User: A tyrosine sits on a strand of my target, profilin from Caulochytrium protostelioides, just beyond a run of acidic residues.

The target sequence is: MNDLLNEGLLATKNIRHAAIVRRKDGAVKVMSPGNPFASKDFKMIEETFALADKTTPPTCGEPGFRFNDSKYTLVRCDDESIYAKNGKAGVVVTKTPQFYVAATYTTSMHASIAVEAVEKLSDYLRTKAAKSGS

My starting minibinder, 92 residues long, is: NEVDADIRSIAARITSIDLVRPFLKFVAESIRTGRPDAAVARRRRNELDDEDDRLGFVFLYRQFKRFVRKHGIRAARRLYRFLARLLRRLAQ

Folding the sequences together gives this model.
């Protein structure tokens, strides 16, 4: 789990903070050093995915997405992914059968590289869940 | 039908006209090779100068992968035709 976060996410140098969180109970399985992830962030993720399941296209910008004590605007969402931004900085959260993968990136980082990395890690986790959950 | 509904859903997520041509090229390439490929998607994404458009492309790539998983790669021909018509209308 720690190797996935380090090699899959932090090694890109386009992610400031990352966490892999168990959906069942919000337990943080691993997170980047100094990550301020808290239970209110888990609640925001769950509320946003519940709302996103009902929208196509996404109703971006309403409500806001508060994460790590910062406010973001939702720019894309569906039942598996949340992309939210504040200027050039942002947050990506993905939902897999067992986990959320959440990451932030700063204004000096490339959003598309950060988001691609999170999506790739999530696809890996989905593949592992399919083999295990049978 | 479900294919047409999912095409409209993907089209609704195209937030910039600059996304249409790179995404059309990516869909065409995926049809030729039989699958959506991450390296091809990255190359088409990188044709976009705007980071918000690049982010939008990553999202469209994920939507397309889900589309192909659900309906098969042959159904992507209908998505291709839709995008080609859209591009033609925008070009006038």
């Amino acid at each position: 789990m720690n190797d996935l976060l380090n090699e899959g996410l932090l090694a890109t140098k386009n992610i400031r903070h990352a966490a892999i969180v168990r959906r069942k109970d919000g337990a943080v399985k691993v997170m980047s050093p100094g990550n301020p992830f808290a239970s209110k962030d888990f609640k925001m993720i769950e509320e946003t995915f519940a709302l996103a399941d009902k929208t196509t296209p996404p109703t971006c910008g309403e409500p806001g997405f508060r994460f790590n004590d910062s406010k973001y605007t939702l720019v894309r969402c569906d039942d598996e992914s949340i992309y939210a931004k504040n200027g050039k900085a942002g947050v990506v959260v993905t939902k897999t059968p067992q986990f959320y993968v959440a990451a932030t990136y700063t204004t000096s980082m490339h959003a598309s590289i950060a988001v691609e990395a999170v999506e790739k890690l999530s696809d890996y986790l989905r593949t592992k869940a399919a083999k295990s959950g049978s | 039908n479900e294919v047409d509904a999912d095409i409209r859903s993907i089209a609704a997520r195209i937030t910039s006209i600059d996304l249409v041509r790179p995404f059309l090229k990516f869909v065409a390439e995926s049809i030729r090779t039989g699958r959506p490929d991450a390296a091809v998607a990255r190359r088409r994404r990188n044709e976009l100068d705007d980071e918000d458009d690049r982010l939008g492309f990553v999202f469209l790539y994920r939507q397309f992968k889900r589309f192909v998983r659900k309906h098969g790669i042959r159904a992507a021909r209908r998505l291709y035709r839709f995008l080609a018509r859209l591009l033609r209308r925008l070009a006038q």

How do the two meet?

Model: That tyrosine, the target's Y83, lies against L55 and F59 in the binder's fourth helix, with salt bridges around them. All structures and outcomes here come from computation rather than experiment.

User: Does E51→L make this a better or a worse binder?

Model: A worse one, by prediction. The binder's E51, in helix 4, rests against the target's H110 and hydrogen-bonds to the backbone of A111 and S112 and to the S112 side chain. Leucine cannot make those bonds and finds no lasting contact, which probably explains the loss. The starting design remains the parent sequence.

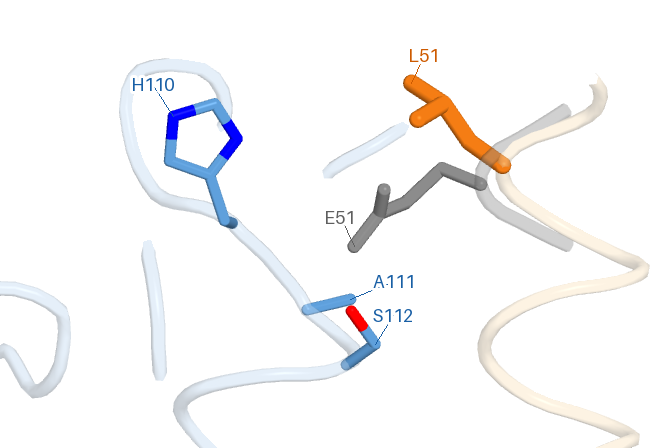
E51→L is shown with the old side chain in gray, the new one in orange, and target residues H110, A111 and S112 in blue. Each close-up shows one of several predicted models, with close polar atoms joined by dashes; only those that persist from model to model count as bonds in the text.

User: Does R54→Y improve binding to the target?

Model: No, it makes predicted binding far worse. The binder's R54, in helix 4, only grazes the target's S112, yet with tyrosine there the binder cannot be placed reliably on the target. So slight a contact does not explain so large an effect.

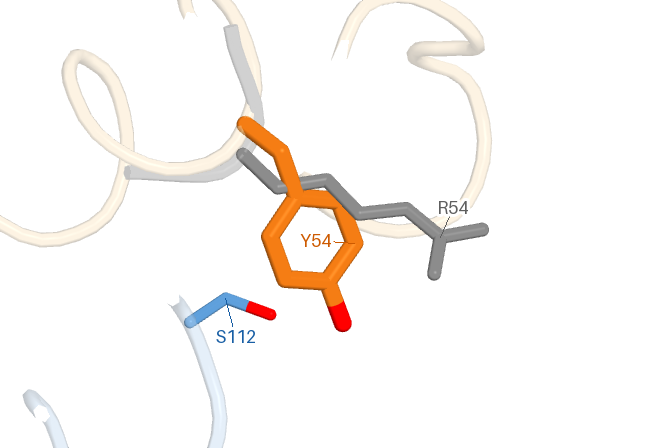
R54→Y is shown beside the target's S112.

User: In which direction does R66→P push binding?

Model: Sharply downward, in the prediction. The binder's R66 forms salt bridges with the target's acidic run of D78, D79 and E80, whereas the proline design has no dependable bound arrangement. Proline removes the positive charge and may also distort helix 4, and either could be responsible.

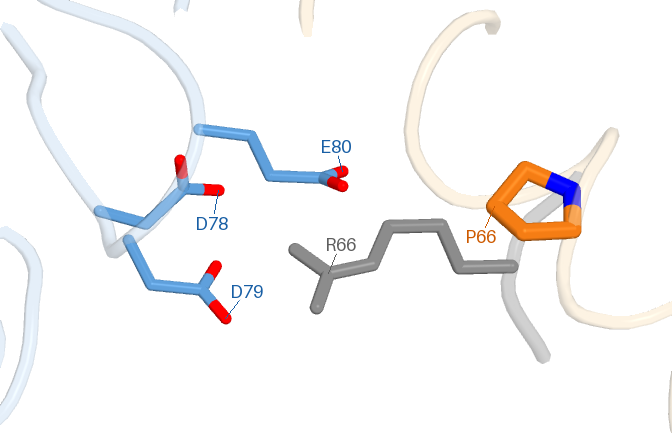
R66→P is shown with the target's D78, D79 and E80.

User: What is the expected effect of E51→M on binding?

Model: It is expected to diminish binding greatly. Methionine touches the target's K88 and A111 but gives up the glutamate's hydrogen bonds. Both nonpolar replacements fare badly, suggesting that the backbone at the target's A111 and S112 wants a hydrogen-bond acceptor. The contacts leave unclear why methionine costs more than leucine.

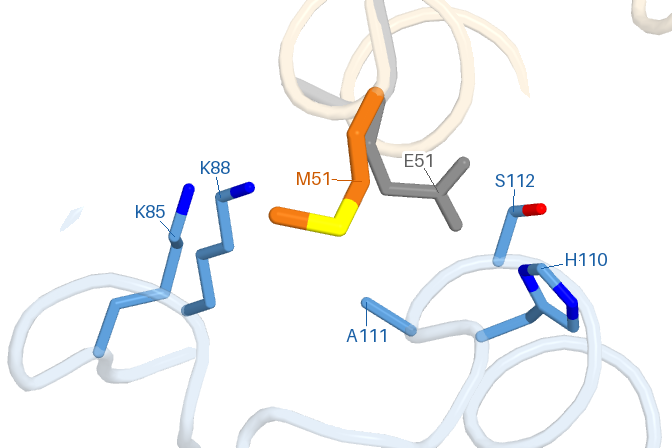
E51→M is shown with the target's K85, K88, H110, A111 and S112.

User: Would ordering G56→Q give me a better binder than I have now?

Model: No, a worse one is predicted. The binder's G56, in helix 4, hardly reaches the target's R76, while glutamine lies against it and adds a hydrogen bond. Elsewhere, the binder's R66 gains packing with the target's E80, and its E51 loses touch with the target's H110. These shifts offer no clear cause, but they show that an added hydrogen bond need not help.

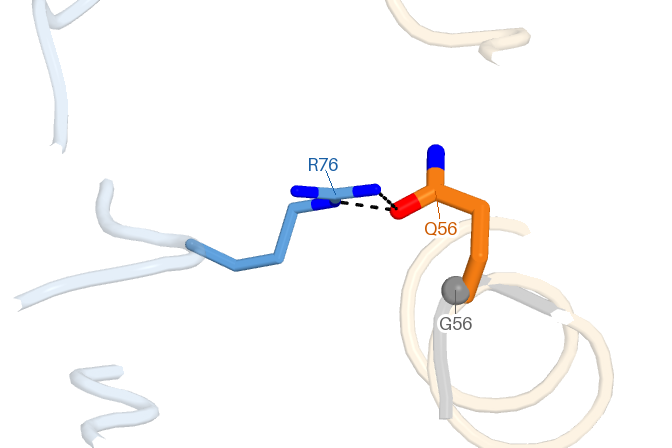
G56→Q is shown beside the target's R76.

User: Should F59→L go into the affinity-maturation round?

Model: No, it seems to undermine modelled binding. The binder's F59, in helix 4, spreads its ring across the target's R76, C77, D78 and Y83, and leucine reaches only R76 and Y83. The binder's R13 and T15 also lose their hydrogen bonds to that strand. The broad ring plausibly fills this surface and helps seat the neighboring contacts.

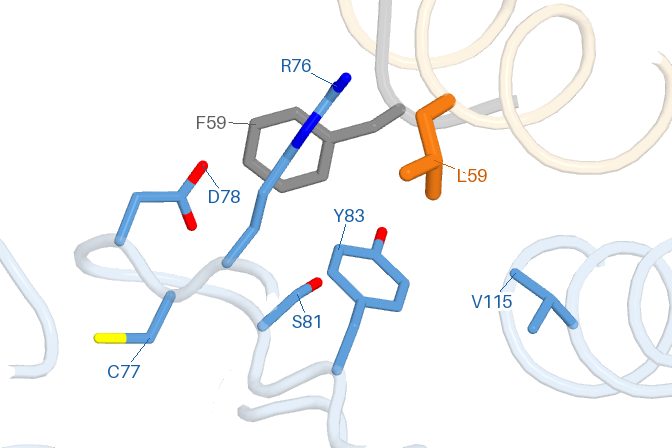
F59→L is shown with the target's R76, C77, D78, S81, Y83 and V115.

User: Is the binder better or worse with R62→Y?

Model: It is predicted to be worse. From helix 4, the binder's R62 makes salt bridges with the target's D78, E80 and E119 and a hydrogen bond to S81. Tyrosine trades these for packing against the target's E119 and D123. A neutral ring appears to be a poor substitute for positive charge among so many carboxylates.

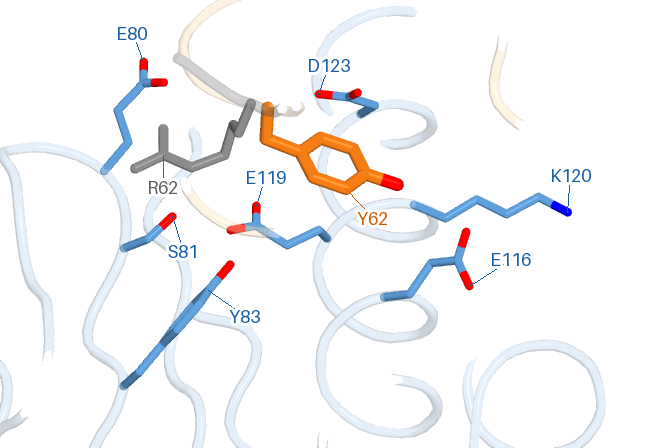
R62→Y is shown with the target's E80, S81, Y83, E116, E119, K120 and D123.

User: Does G56→D improve binding?

Model: No, the prediction is roughly neutral. Aspartate forms a salt bridge with the target's R76, which glycine only brushes. The cost of stripping water from the charges may cancel their attraction. Neither substitution at this position turns extra contact into a benefit, and the parent sequence keeps glycine.

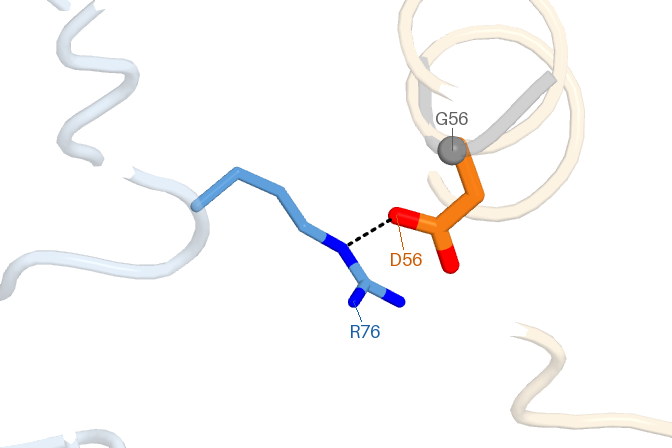
G56→D is shown beside the target's R76.

User: Which way does F82→Y move binding?

Model: Nowhere, as computed binding stays about level. The binder's position 82 is in helix 5, and neither ring makes sustained contact with the target, so the added hydroxyl presumably has little to act on. The parent sequence is still the starting design.

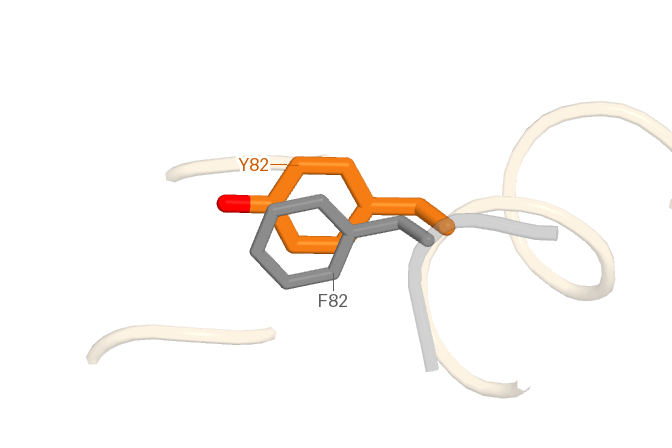
F82→Y is shown with no target residue near enough to draw.

User: What effect should I expect from V58→I?

Model: It is expected to enhance binding. The binder's V58, in helix 4, touches only the target's S112, while isoleucine also reaches V115 and E116 on the same target helix. Nearby, the binder's L55 shifts from the target's Y83 and K85 toward A111 and S112. The extra carbon likely improves the fit between the helices, and this design becomes the parent sequence.

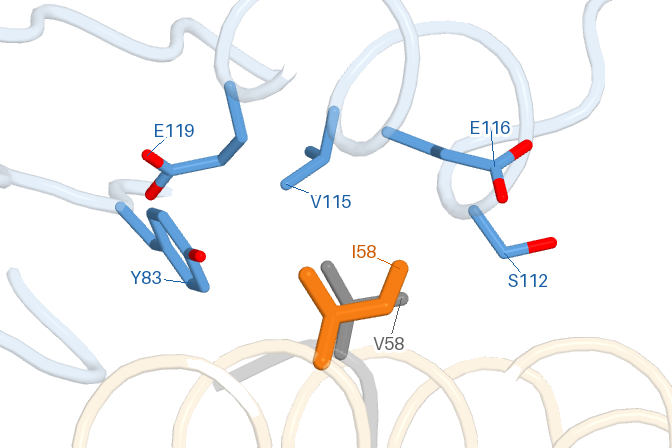
V58→I is shown with the target's Y83, S112, V115, E116 and E119.

User: Would adding R45→E give me a better binder?

Model: No, the prediction is for a worse one. The binder's R45, in helix 3, forms a salt bridge with the target's E116. Glutamate puts a negative charge beside that same carboxylate, probably turning attraction into repulsion.

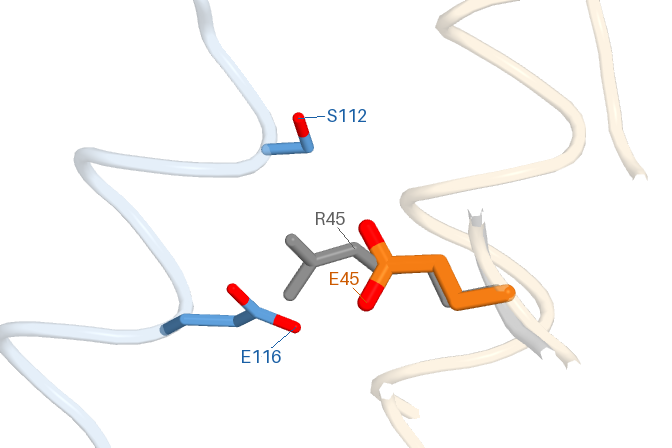
R45→E is shown with the target's S112 and E116.

User: Does F59→Y belong in the affinity-maturation round?

Model: No, it is predicted to weaken binding. Tyrosine keeps the ring's contacts with the target's R76, D78 and Y83 and adds a hydrogen bond to D78, but loses C77. Leucine loses that contact too, so this surface may suit the particular shape of phenylalanine.

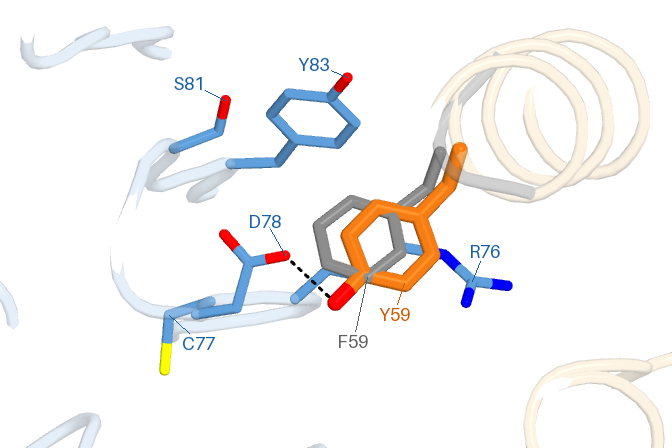
F59→Y is shown with the target's R76, C77, D78, S81 and Y83.

User: Does R42→F make a better or a worse binder?

Model: A worse one, as modelled. The binder's R42, in helix 3, also forms a salt bridge with the target's E116. Phenylalanine leans on that glutamate but cannot balance its charge. Together with R45→E, this suggests that E116 favors positive partners at both binder positions.

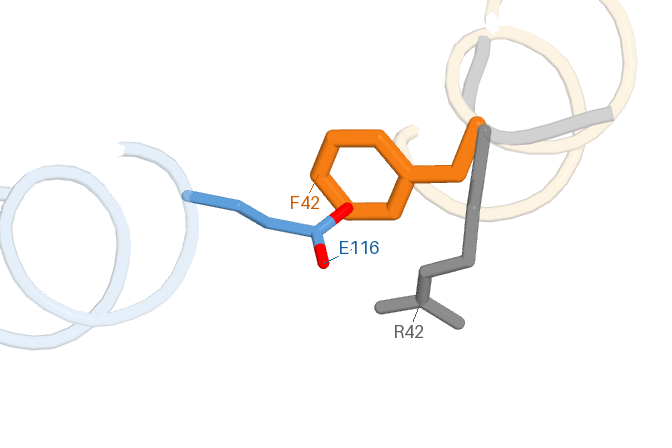
R42→F is shown beside the target's E116.

User: Does Q63→L improve binding to the target?

Model: Yes, predicted binding improves. The binder's Q63, in helix 4, hydrogen-bonds to the target's D78, which leucine scarcely touches. However, the binder's L55 regains the target's Y83, and its F59 now reaches the target's S81. The benefit may be indirect, through better seating of these neighbors or leucine's preference for helices. The parent sequence now carries both V58→I and Q63→L.

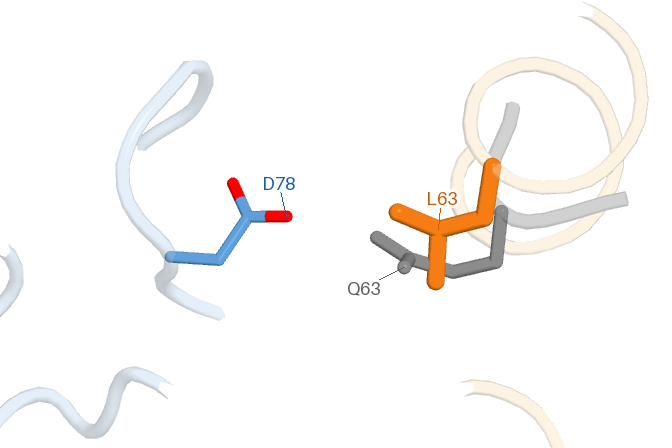
Q63→L is shown beside the target's D78.

User: In which direction does D52→N push binding?

Model: Neither way, as it stays put in the prediction. In helix 4, the binder's D52 forms a salt bridge with the target's K85, and asparagine replaces this with a hydrogen bond. The binder's E51 also loses its bond to the backbone of the target's A111. A neutral polar partner seems sufficient for the lysine, though the parent sequence keeps aspartate.

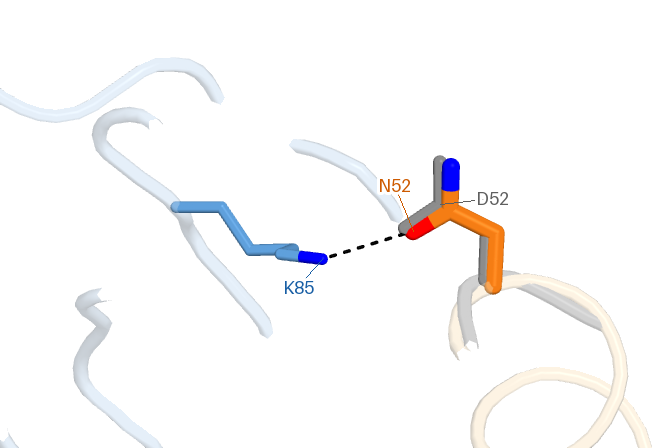
D52→N is shown beside the target's K85.

User: What is the expected effect of T15→D?

Model: It is expected to have essentially no effect. The binder's T15, in a loop, hydrogen-bonds to the target's R76, and aspartate makes a salt bridge instead. Either kind of polar contact appears to serve, so the parent sequence is unchanged.

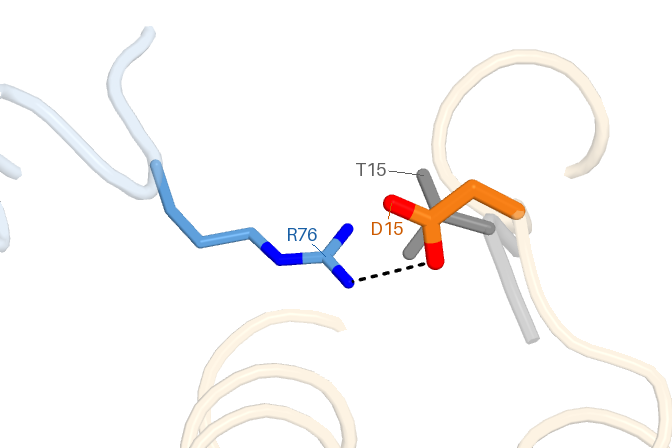
T15→D is shown beside the target's R76.

User: Which design is best overall?

Model: The one combining V58→I and Q63→L. It is predicted to bind far better than the starting design, and its interface is modelled with confidence.

Its sequence is: NEVDADIRSIAARITSIDLVRPFLKFVAESIRTGRPDAAVARRRRNELDDEDDRLGFIFLYRLFKRFVRKHGIRAARRLYRFLARLLRRLAQ

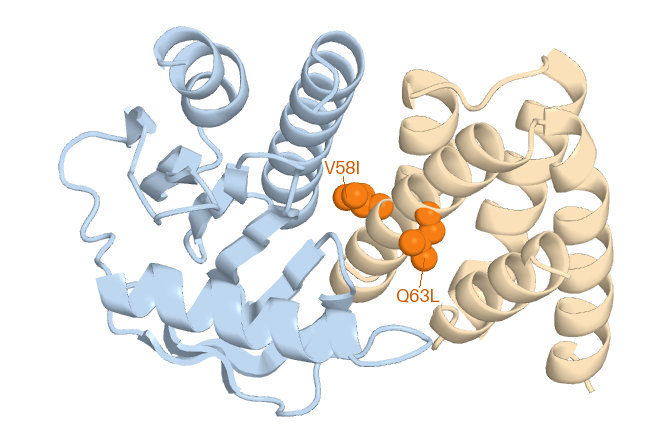
The whole final complex is shown with the target in pale blue, the binder in pale orange, and the binder's I58 and L63 as orange spheres.

User: What does this target want from a binder?

Model: The predictions favor a helix with a nonpolar center and charged flanks. At the center, the binder's L55, I58 and F59 cover the target's Y83, V115 and their surroundings. Isoleucine is preferred to valine at 58, phenylalanine to leucine or tyrosine at 59, and leucine to glutamine at nearby 63.

Around them, the favored binder has R62 and R66 facing the target's acidic run, R42 and R45 facing the target's E116, and E51 accepting backbone hydrogen bonds. The binder's R13 and K65 also make polar contacts, though they, like L55, are not varied. Binder positions 15 and 52 tolerate either the neutral polar or the acidic side chain tried.

In the binder, the predictions argue against nonpolar residues at 51, aromatic replacements for R42, R54 or R62, negative charge at 45, glutamine at 56 and proline at 66. They favor preserving the arginines and refining the packing over simply adding polar contacts.